Mutating a minibinder against Peptidase E

The target is Peptidase E from Haemophilus influenzae.

Target sequence: MKNMLLLSSSKYKNTGYLEHTIPWLQNFLADYRGKTIAFVPYAGVSRTFDEYEKTVQNALSDLGMNIVSVHRGKQHRDIIEQADVIAIGGGNTFCLLKQLYEHNLIDIIREKVNNGTPYFGWSAGANVAGSSIMTTNDMPITYPPSFQALQLFPHQINPHFISGKMQGHNGESREERLAEFLLVNPTALVYALPEGSALHIQNGMGNRIGRKSYFVLQ

Starting binder sequence: HEEVVREAERFAESFLDEGDARMVINIARDVDKVEAISEIRGVNYRVELDRREKDGLLVIFIRDRDEGGRVLRERIFRNA

The predicted pose of the binder on its target:
């Protein structure tokens, strides 16, 4: 009985960090005031995990919840096991997945979410919730032991989706790159999430949150 | 082929906003099937474009679906 909120981006237009997500998270977590979120910071590269944790604590302070990053514990698994909610932050998806494997967190996150623990993630944290990270936009600056992701949602996620080509730019559009993925993986579905969009997954059914459209490619 | 695509785009613009219609058409140029999950002024739209090409002929199906996936209406755009 999975309950998941997948957020394309940490920012939308001129809003602050995670600001646009607050009304959606308040509704998604309405019954969880005073409860604990285990935050996974491992997509963070250019800042320390302590700094990332503080940033998220400040950004989500209006939820009235306790936020603890998994890097704080001697046994990172224990923080996840005891959590009421799991959150995974954005950054580099390859770094994130590598750390999830190295800390043996894949199995416990799956177990918790499959047993009804709410999950939310943005950017890399949304991508990693799907089948594999192969539809991330990120540069592969490191390599995990597998591209297989958390598989909490049996499809692909492309966050930060943008349509078309920039004027004067000769590189492939996002549509063209995702089409190549689908040619190689013809049974897959790709959920393309523009910035500001959100996908709520409940009882195996995906629903749009907010006003931004998202697209399902096959 | 460009005429078929343009007619399909004009139809999509009749009930999707211009940006969403353009995005779904752009996707359909490269991907066999795309569904836009949209809301405009409180109305939910699930709009599928299904592109098929056979023997040099391009056909684009545009389907409006309810929440259960049932096709409510369908338009077909094709070469003459």
């Amino acid at each position: 009985m999975k309950n998941m909120l997948l957020l394309s981006s940490s920012k939308y237009k001129n809003t602050g960090y995670l600001e646009h997500t607050i009304p959606w998270l308040q509704n998604f977590l309405a019954d969880y005031r005073g409860k604990t979120i285990a935050f996974v910071p491992y997509a963070g590269v250019s800042r320390t995990f302590d700094e990332y944790e503080k940033t998220v604590q400040n950004a989500l302070s209006d939820l009235g919840m306790n936020i603890v990053s998994v890097h704080r514990g001697k046994q990172h698994r224990d923080i996840i096991e005891q959590a009421d909610v799991i959150a995974i932050g954005g950054g580099n998806t390859f770094c994130l997945l590598k750390q999830l494997y190295e800390h043996n967190l894949i199995d416990i996150i799956r177990e918790k979410v499959n047993n009804g623990t709410p999950y939310f993630g943005w950017s890399a944290g949304a991508n990693v919730a799907g089948s594999s990270i192969m539809t991330t936009n990120d540069m592969p600056i490191t390599y995990p032991p597998s591209f297989q992701a958390l598989q909490l949602f049996p499809h692909q996620i492309n966050p930060h989706f943008i349509s078309g080509k920039m004027q004067g730019h000769n590189g492939e559009s996002r549509e063209e790159r995702l089409a190549e993925f689908l040619l190689v993986n013809p049974t897959a579905l790709v959920y393309a999430l523009p910035e500001g969009s959100a996908l709520h997954i409940q009882n195996g059914m995906g629903n749009r949150i907010g006003r931004k459209s998202y697209f399902v490619l096959q | 082929h460009e005429e078929v695509v343009r007619e399909a785009e004009r139809f999509a613009e009749s009930f999707l906003d211009e940006g969403d219609a353009r995005m779904v058409i752009n996707i359909a140029r490269d991907v066999d099937k795309v569904e836009a999950i949209s809301e405009i002024r409180g109305v939910n739209y699930r709009v599928e474009l299904d592109r098929r090409e056979k023997d040099g002929l391009l056909v684009i199906f545009i389907r409006d679906r309810d929440e259960g996936g049932r096709v409510l209406r369908e338009r077909i755009f094709r070469n003459a």

All the structures and effects on binding described here come from computer predictions, not from laboratory measurements.

What happens when S38T adds a methyl group to a serine in the binder's first strand? Predicted affinity decreases, and the starting design is kept. Threonine preserves the serine's hydrogen bond to target S213, but the surroundings shift. Binder D20 gains contacts with target K212 and S213, while binder V34 loses target F215 and binder N44 loses its hydrogen bond to target R208. Those losses may outweigh the gains.

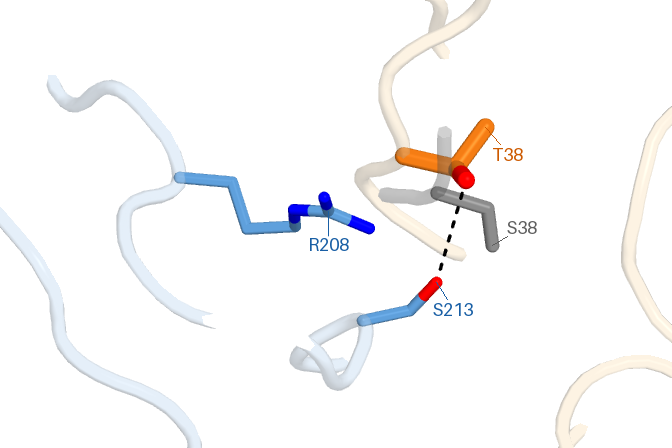
S38T beside target R208 and S213, with the old side chain in gray, the new one in orange and target residues in blue. These views use one predicted model apiece and draw its polar contacts as dashes; the discussion ignores those that don't recur across predictions.

What does a smaller side chain do in the same strand, with V34A? The modelled interaction gets far weaker, and the mutation is dropped. Valine rests against target F215, whereas with alanine the binder can no longer be placed reliably on the target. This suggests that the position needs more hydrophobic bulk than a single methyl group supplies.

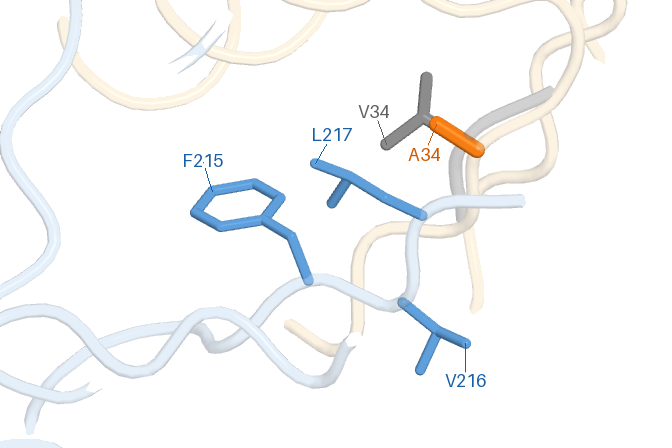
V34A with target F215, V216 and L217.

How does the design respond to D64I, in its third strand? Predicted affinity increases slightly, making this the best design so far. Neither aspartate nor isoleucine touches the target consistently, and the only contact change is that binder E39 stops leaning on target R208. Isoleucine generally suits strands better than aspartate and might steady the fold, but the contacts do not explain the gain.

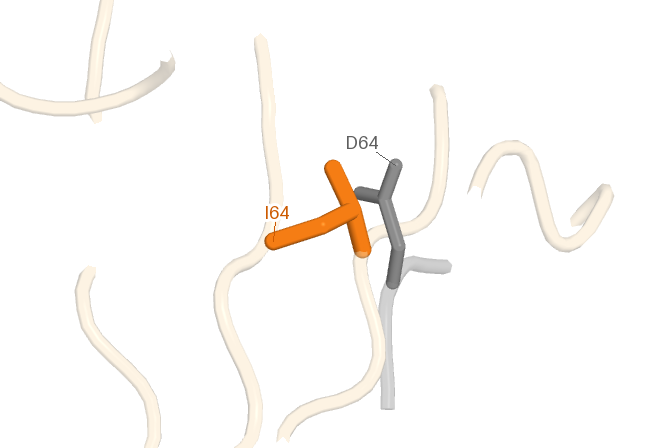
D64I, with no target residue near enough to show.

What if E35W puts a large aromatic ring on the first strand? It is expected to hurt, so the glutamate stays. Both residues make a backbone hydrogen bond with target V216, and tryptophan also lies against that valine. Some contacts form elsewhere, but binder V31 loses target L182 and binder K33 no longer nestles against target Q218. The ring may gain its contact at the expense of the neighbouring fit.

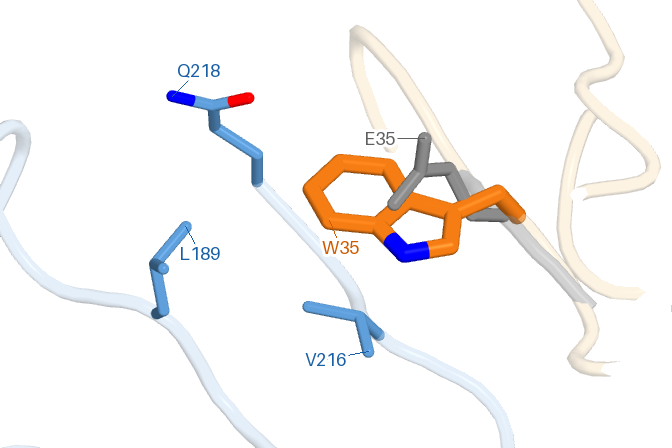
E35W with target L189, V216 and Q218.

What comes of D30V, which exchanges an acid for a small hydrophobic residue in the binder's second helix? The modelled interaction gets stronger, and the mutation joins D64I in the best design so far. The aspartate sits close to target E175 and E176, negative charge against negative charge. Valine touches both glutamates without that repulsion and also reaches target A179, while binder V34 picks up target L217. Charge relief and added nonpolar contact probably both contribute.

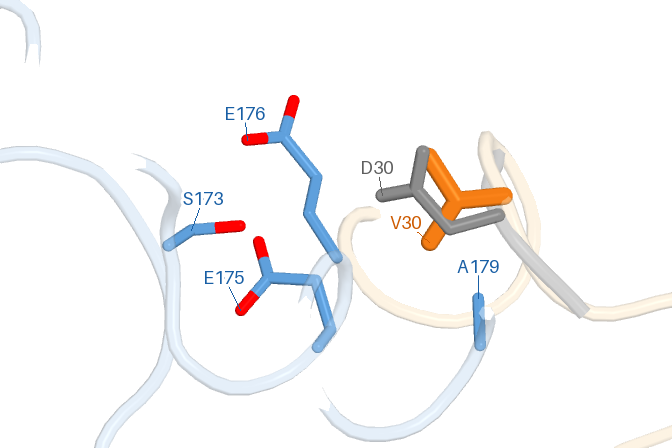
D30V with target S173, E175, E176 and A179.

One turn back along that helix, what is the effect of I27F? This variant is expected to be a weaker binder and is set aside. Isoleucine fits against a hydrophobic cluster of target F161, F215 and L217. Phenylalanine keeps those partners and adds target E175, but binder V30 loses target E176, and binder V31 loses target L182 and L217. Despite gains elsewhere, the bigger ring seems to disturb how the next helical turn sits.

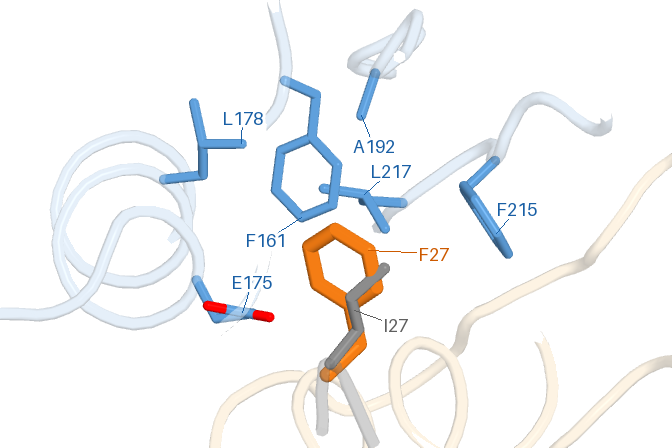
I27F among target F161, E175, L178, A192, F215 and L217.

Does I40H, in the first strand, make a difference? It is expected to help slightly and is carried forward. Neither residue has a lasting contact with the target. Binder I37 gains a contact with target R208 while binder V34 loses target L217, so any benefit appears indirect, and its cause is uncertain.

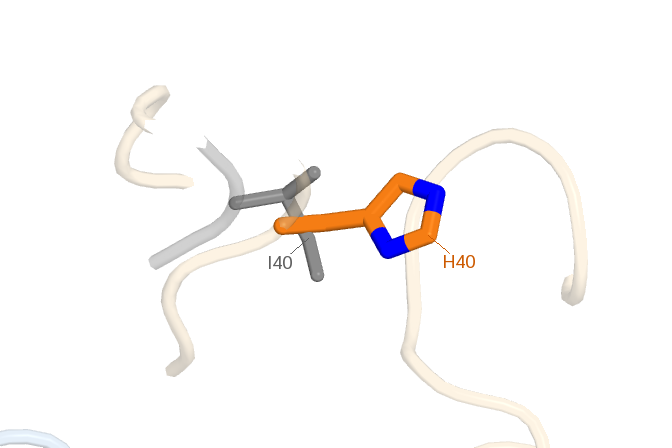
I40H, with no target residue within drawing range.

What happens if E35A trims the strand's glutamate to a methyl group? Predicted affinity decreases sharply, and the best design so far stands. Glutamate bonds to target V216 through its backbone, which alanine could also do, yet the variant has no dependable bound arrangement. That contact alone cannot account for the result.

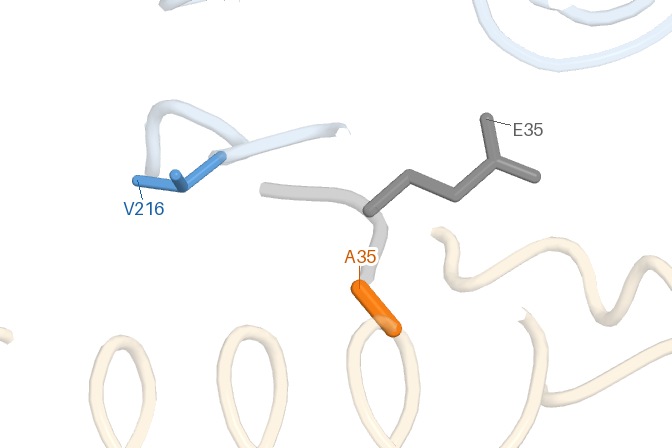
E35A near target V216, with the old binder superimposed on the new pose.

How does D20H fare in the second helix? It scores below the best design so far in the prediction, so aspartate remains. Histidine keeps a hydrogen bond to target S213 and presses against that residue as well. Binder E39 gains contact with target R208, but binder V24 comes away from target F215. Losing that hydrophobic contact may be the cost of fitting in the ring.

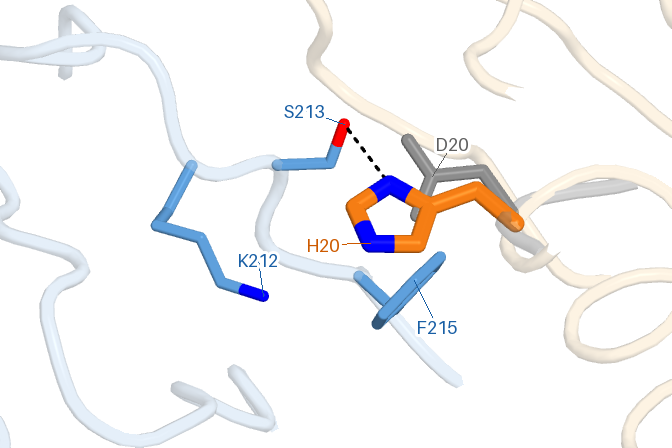
D20H with target K212, S213 and F215.

What does one extra carbon do at binder position 34, with V34I? Predicted affinity is about the same, and valine is retained. Isoleucine touches target L217 in addition to F215. Meanwhile binder I27 trades target F215 for S163 and E175, and binder V30 and V31 lose target E176 and L182, respectively. The added bulk appears to redistribute contact with no net benefit.

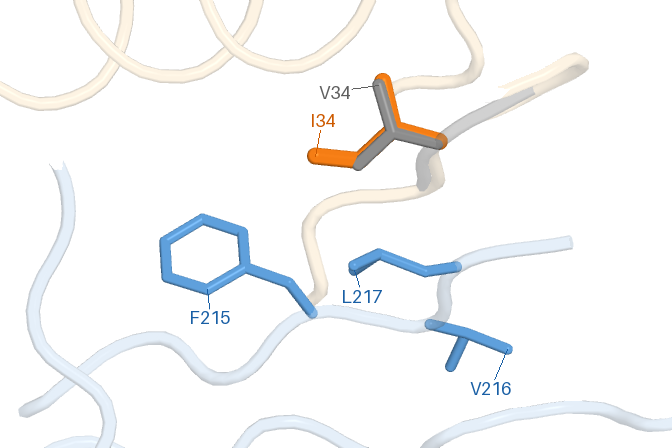
V34I with target F215, V216 and L217.

Suppose M23R brings a positive charge to the second helix: what then? The modelled interaction is essentially unchanged, and methionine stays. Methionine lies against target F161, S163 and F215. Arginine keeps the latter two, presumably through its long hydrocarbon stem, but comes near the like charge of target K212, and binder V24 loses target F215. A new salt bridge from binder E39 to target R211 may offset these costs.

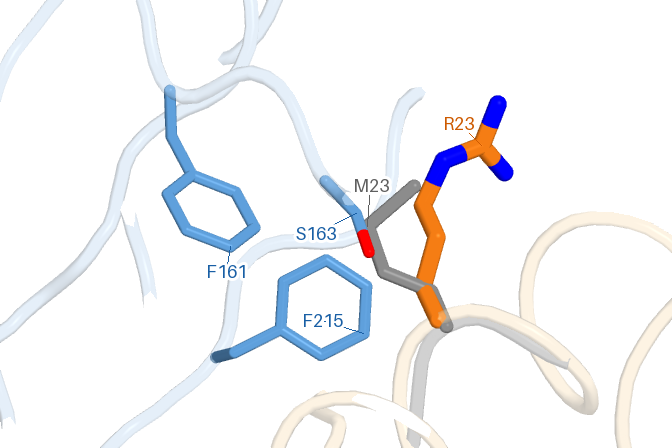
M23R with target F161, S163 and F215.

What about K33F, which replaces a lysine in the first strand with an aromatic residue? It is expected to hurt greatly and is not kept. Lysine forms a backbone hydrogen bond with target Q218 and also rests against it. With phenylalanine, the prediction finds no convincing position for the binder, so there are no new contacts to compare.

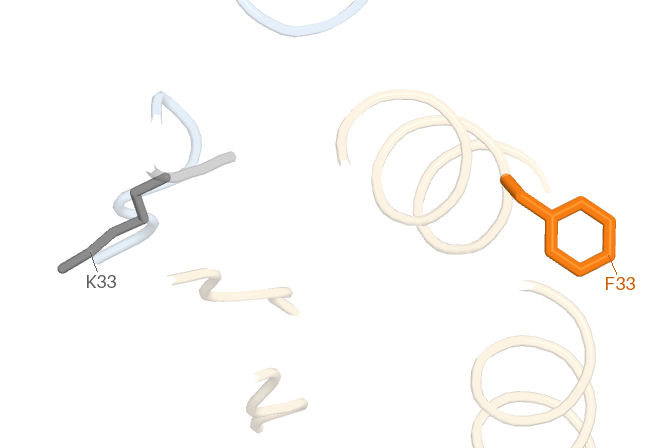
K33F, with the old binder overlaid on the new pose and no target residue close enough to show.

Does an aliphatic side chain, K33L, behave differently? This too is expected to be a far weaker binder, and lysine stays. Again the pairing with target Q218 gives way to an uncertain placement. Since both hydrophobic replacements fare alike, lysine's charge or flexibility may matter, although these steps cannot tell which.

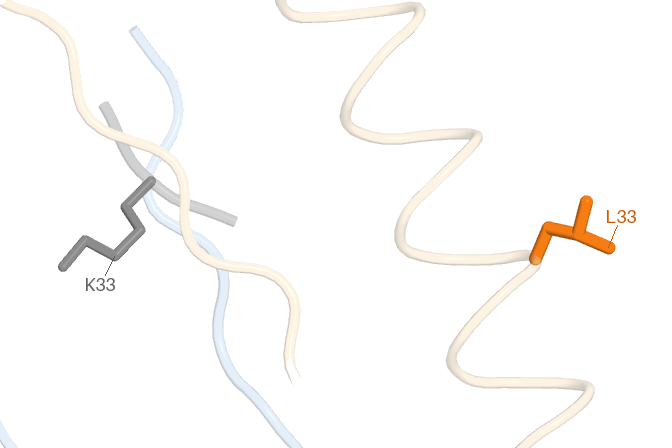
K33L, with the old binder overlaid on the new pose and no target residue in range.

What does phenylalanine do at binder position 35, with E35F? The modelled interaction gets weaker, leaving the best design so far in place. Like tryptophan, it keeps the backbone bond to target V216 and adds side-chain contact there. Binder D20 also gains a salt bridge to target K212, and binder M23 reaches target P194. These additions leave the decline unexplained, and they show that more contacts need not mean higher predicted affinity.

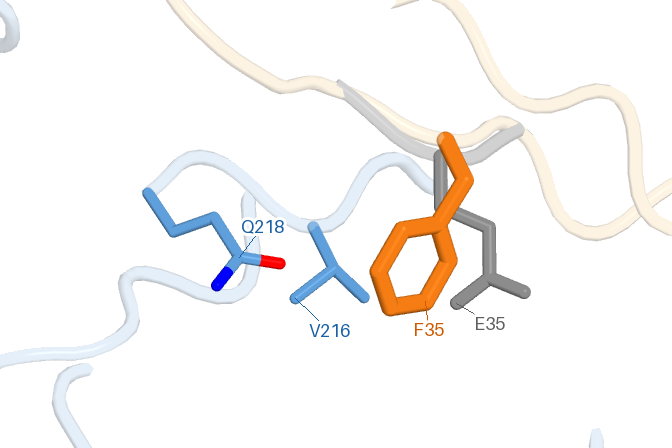
E35F with target V216 and Q218.

And what if the same ring goes into the second helix, as V31F? Predicted affinity decreases steeply, so valine is kept. Valine sits among target A179, L182 and L217, and phenylalanine touches all of these plus target E175. However, binder V30 loses target A179, and binder K33 loses target Q218 entirely, backbone bond included. The ring probably wedges this end of the interface apart, which new contacts at binder D20 do not appear to repay.

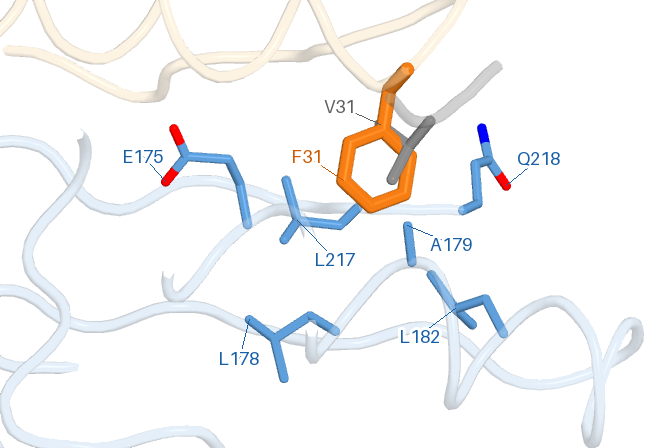
V31F among target E175, L178, A179, L182, L217 and Q218.

What happens when G19E, D32G, E35A and G68H arrive in a single step? Together they are expected to help slightly, and all four are kept. Binder positions 19, in the second helix, and 68, in a loop, have no persistent target contact before or after. Glycine at loop position 32 gives up the aspartate's faint brush with target Q218, and binder A35 keeps the backbone bond to target V216. Binder V30 loses target A179 and binder V31 loses target L182, so the contacts offer no reason for the gain. E35A alone is predicted to be very harmful, which suggests that its companions compensate, but none can be singled out.

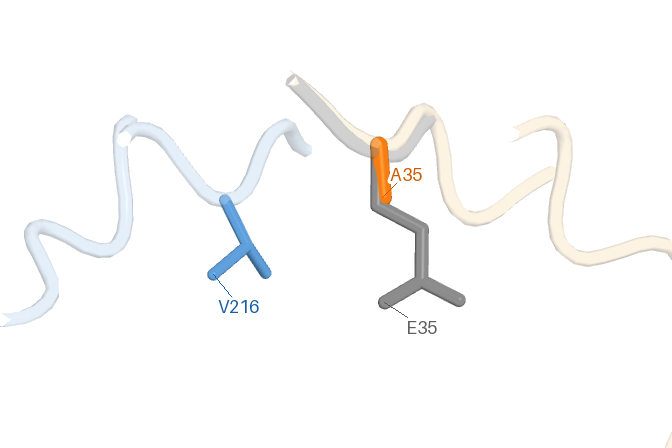
E35A, from the combined step, beside target V216.

The best design overall therefore carries G19E, D30V, D32G, E35A, I40H, D64I and G68H. It is expected to be a far stronger binder than the starting design, and its interface is predicted with confidence.

Final binder sequence: HEEVVREAERFAESFLDEEDARMVINIARVVGKVAAISEHRGVNYRVELDRREKDGLLVIFIRIRDEHGRVLRERIFRNA

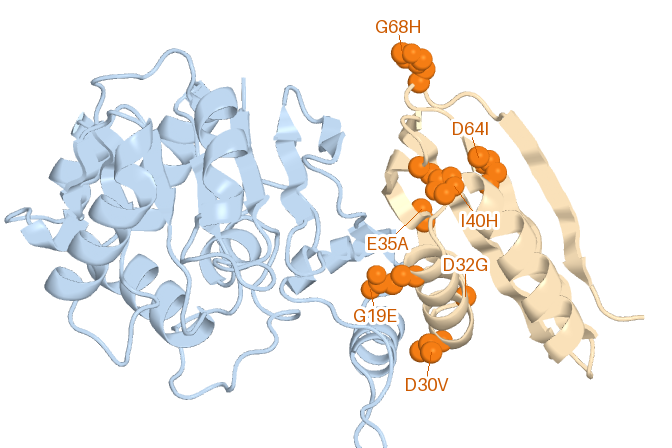
The whole final complex, with the target in pale blue, the binder in pale orange and side chains that differ from the start as orange spheres.

What, then, does this target want from a binder? The predictions favor a helix that lays moderately sized hydrophobic side chains over target F161, A179, F215 and L217, using binder M23, V24, I27 and V31. Position 23 also tolerates arginine, but phenylalanine at 27 or especially 31 is disfavored. Opposite target E175 and E176, binder position 30 does better with valine than with an acid, the clearest predicted gain from a single mutation.

They also favor a strand whose positions 33, 35 and 37 pair through the backbone with target Q218, V216 and Y214, while binder V34 and A36 cover target F215. Position 34 accepts valine or isoleucine but not alanine, and position 33 prefers lysine to either hydrophobic residue tried. At position 35, aromatic rings lower predicted affinity, and alanine is tolerated only alongside other mutations. Polar contacts complete the interface, from binder D20 to target S213 and from binder E39 and N44 to target R208, and here the predictions favor keeping binder D20 and S38 over the bulkier histidine and threonine.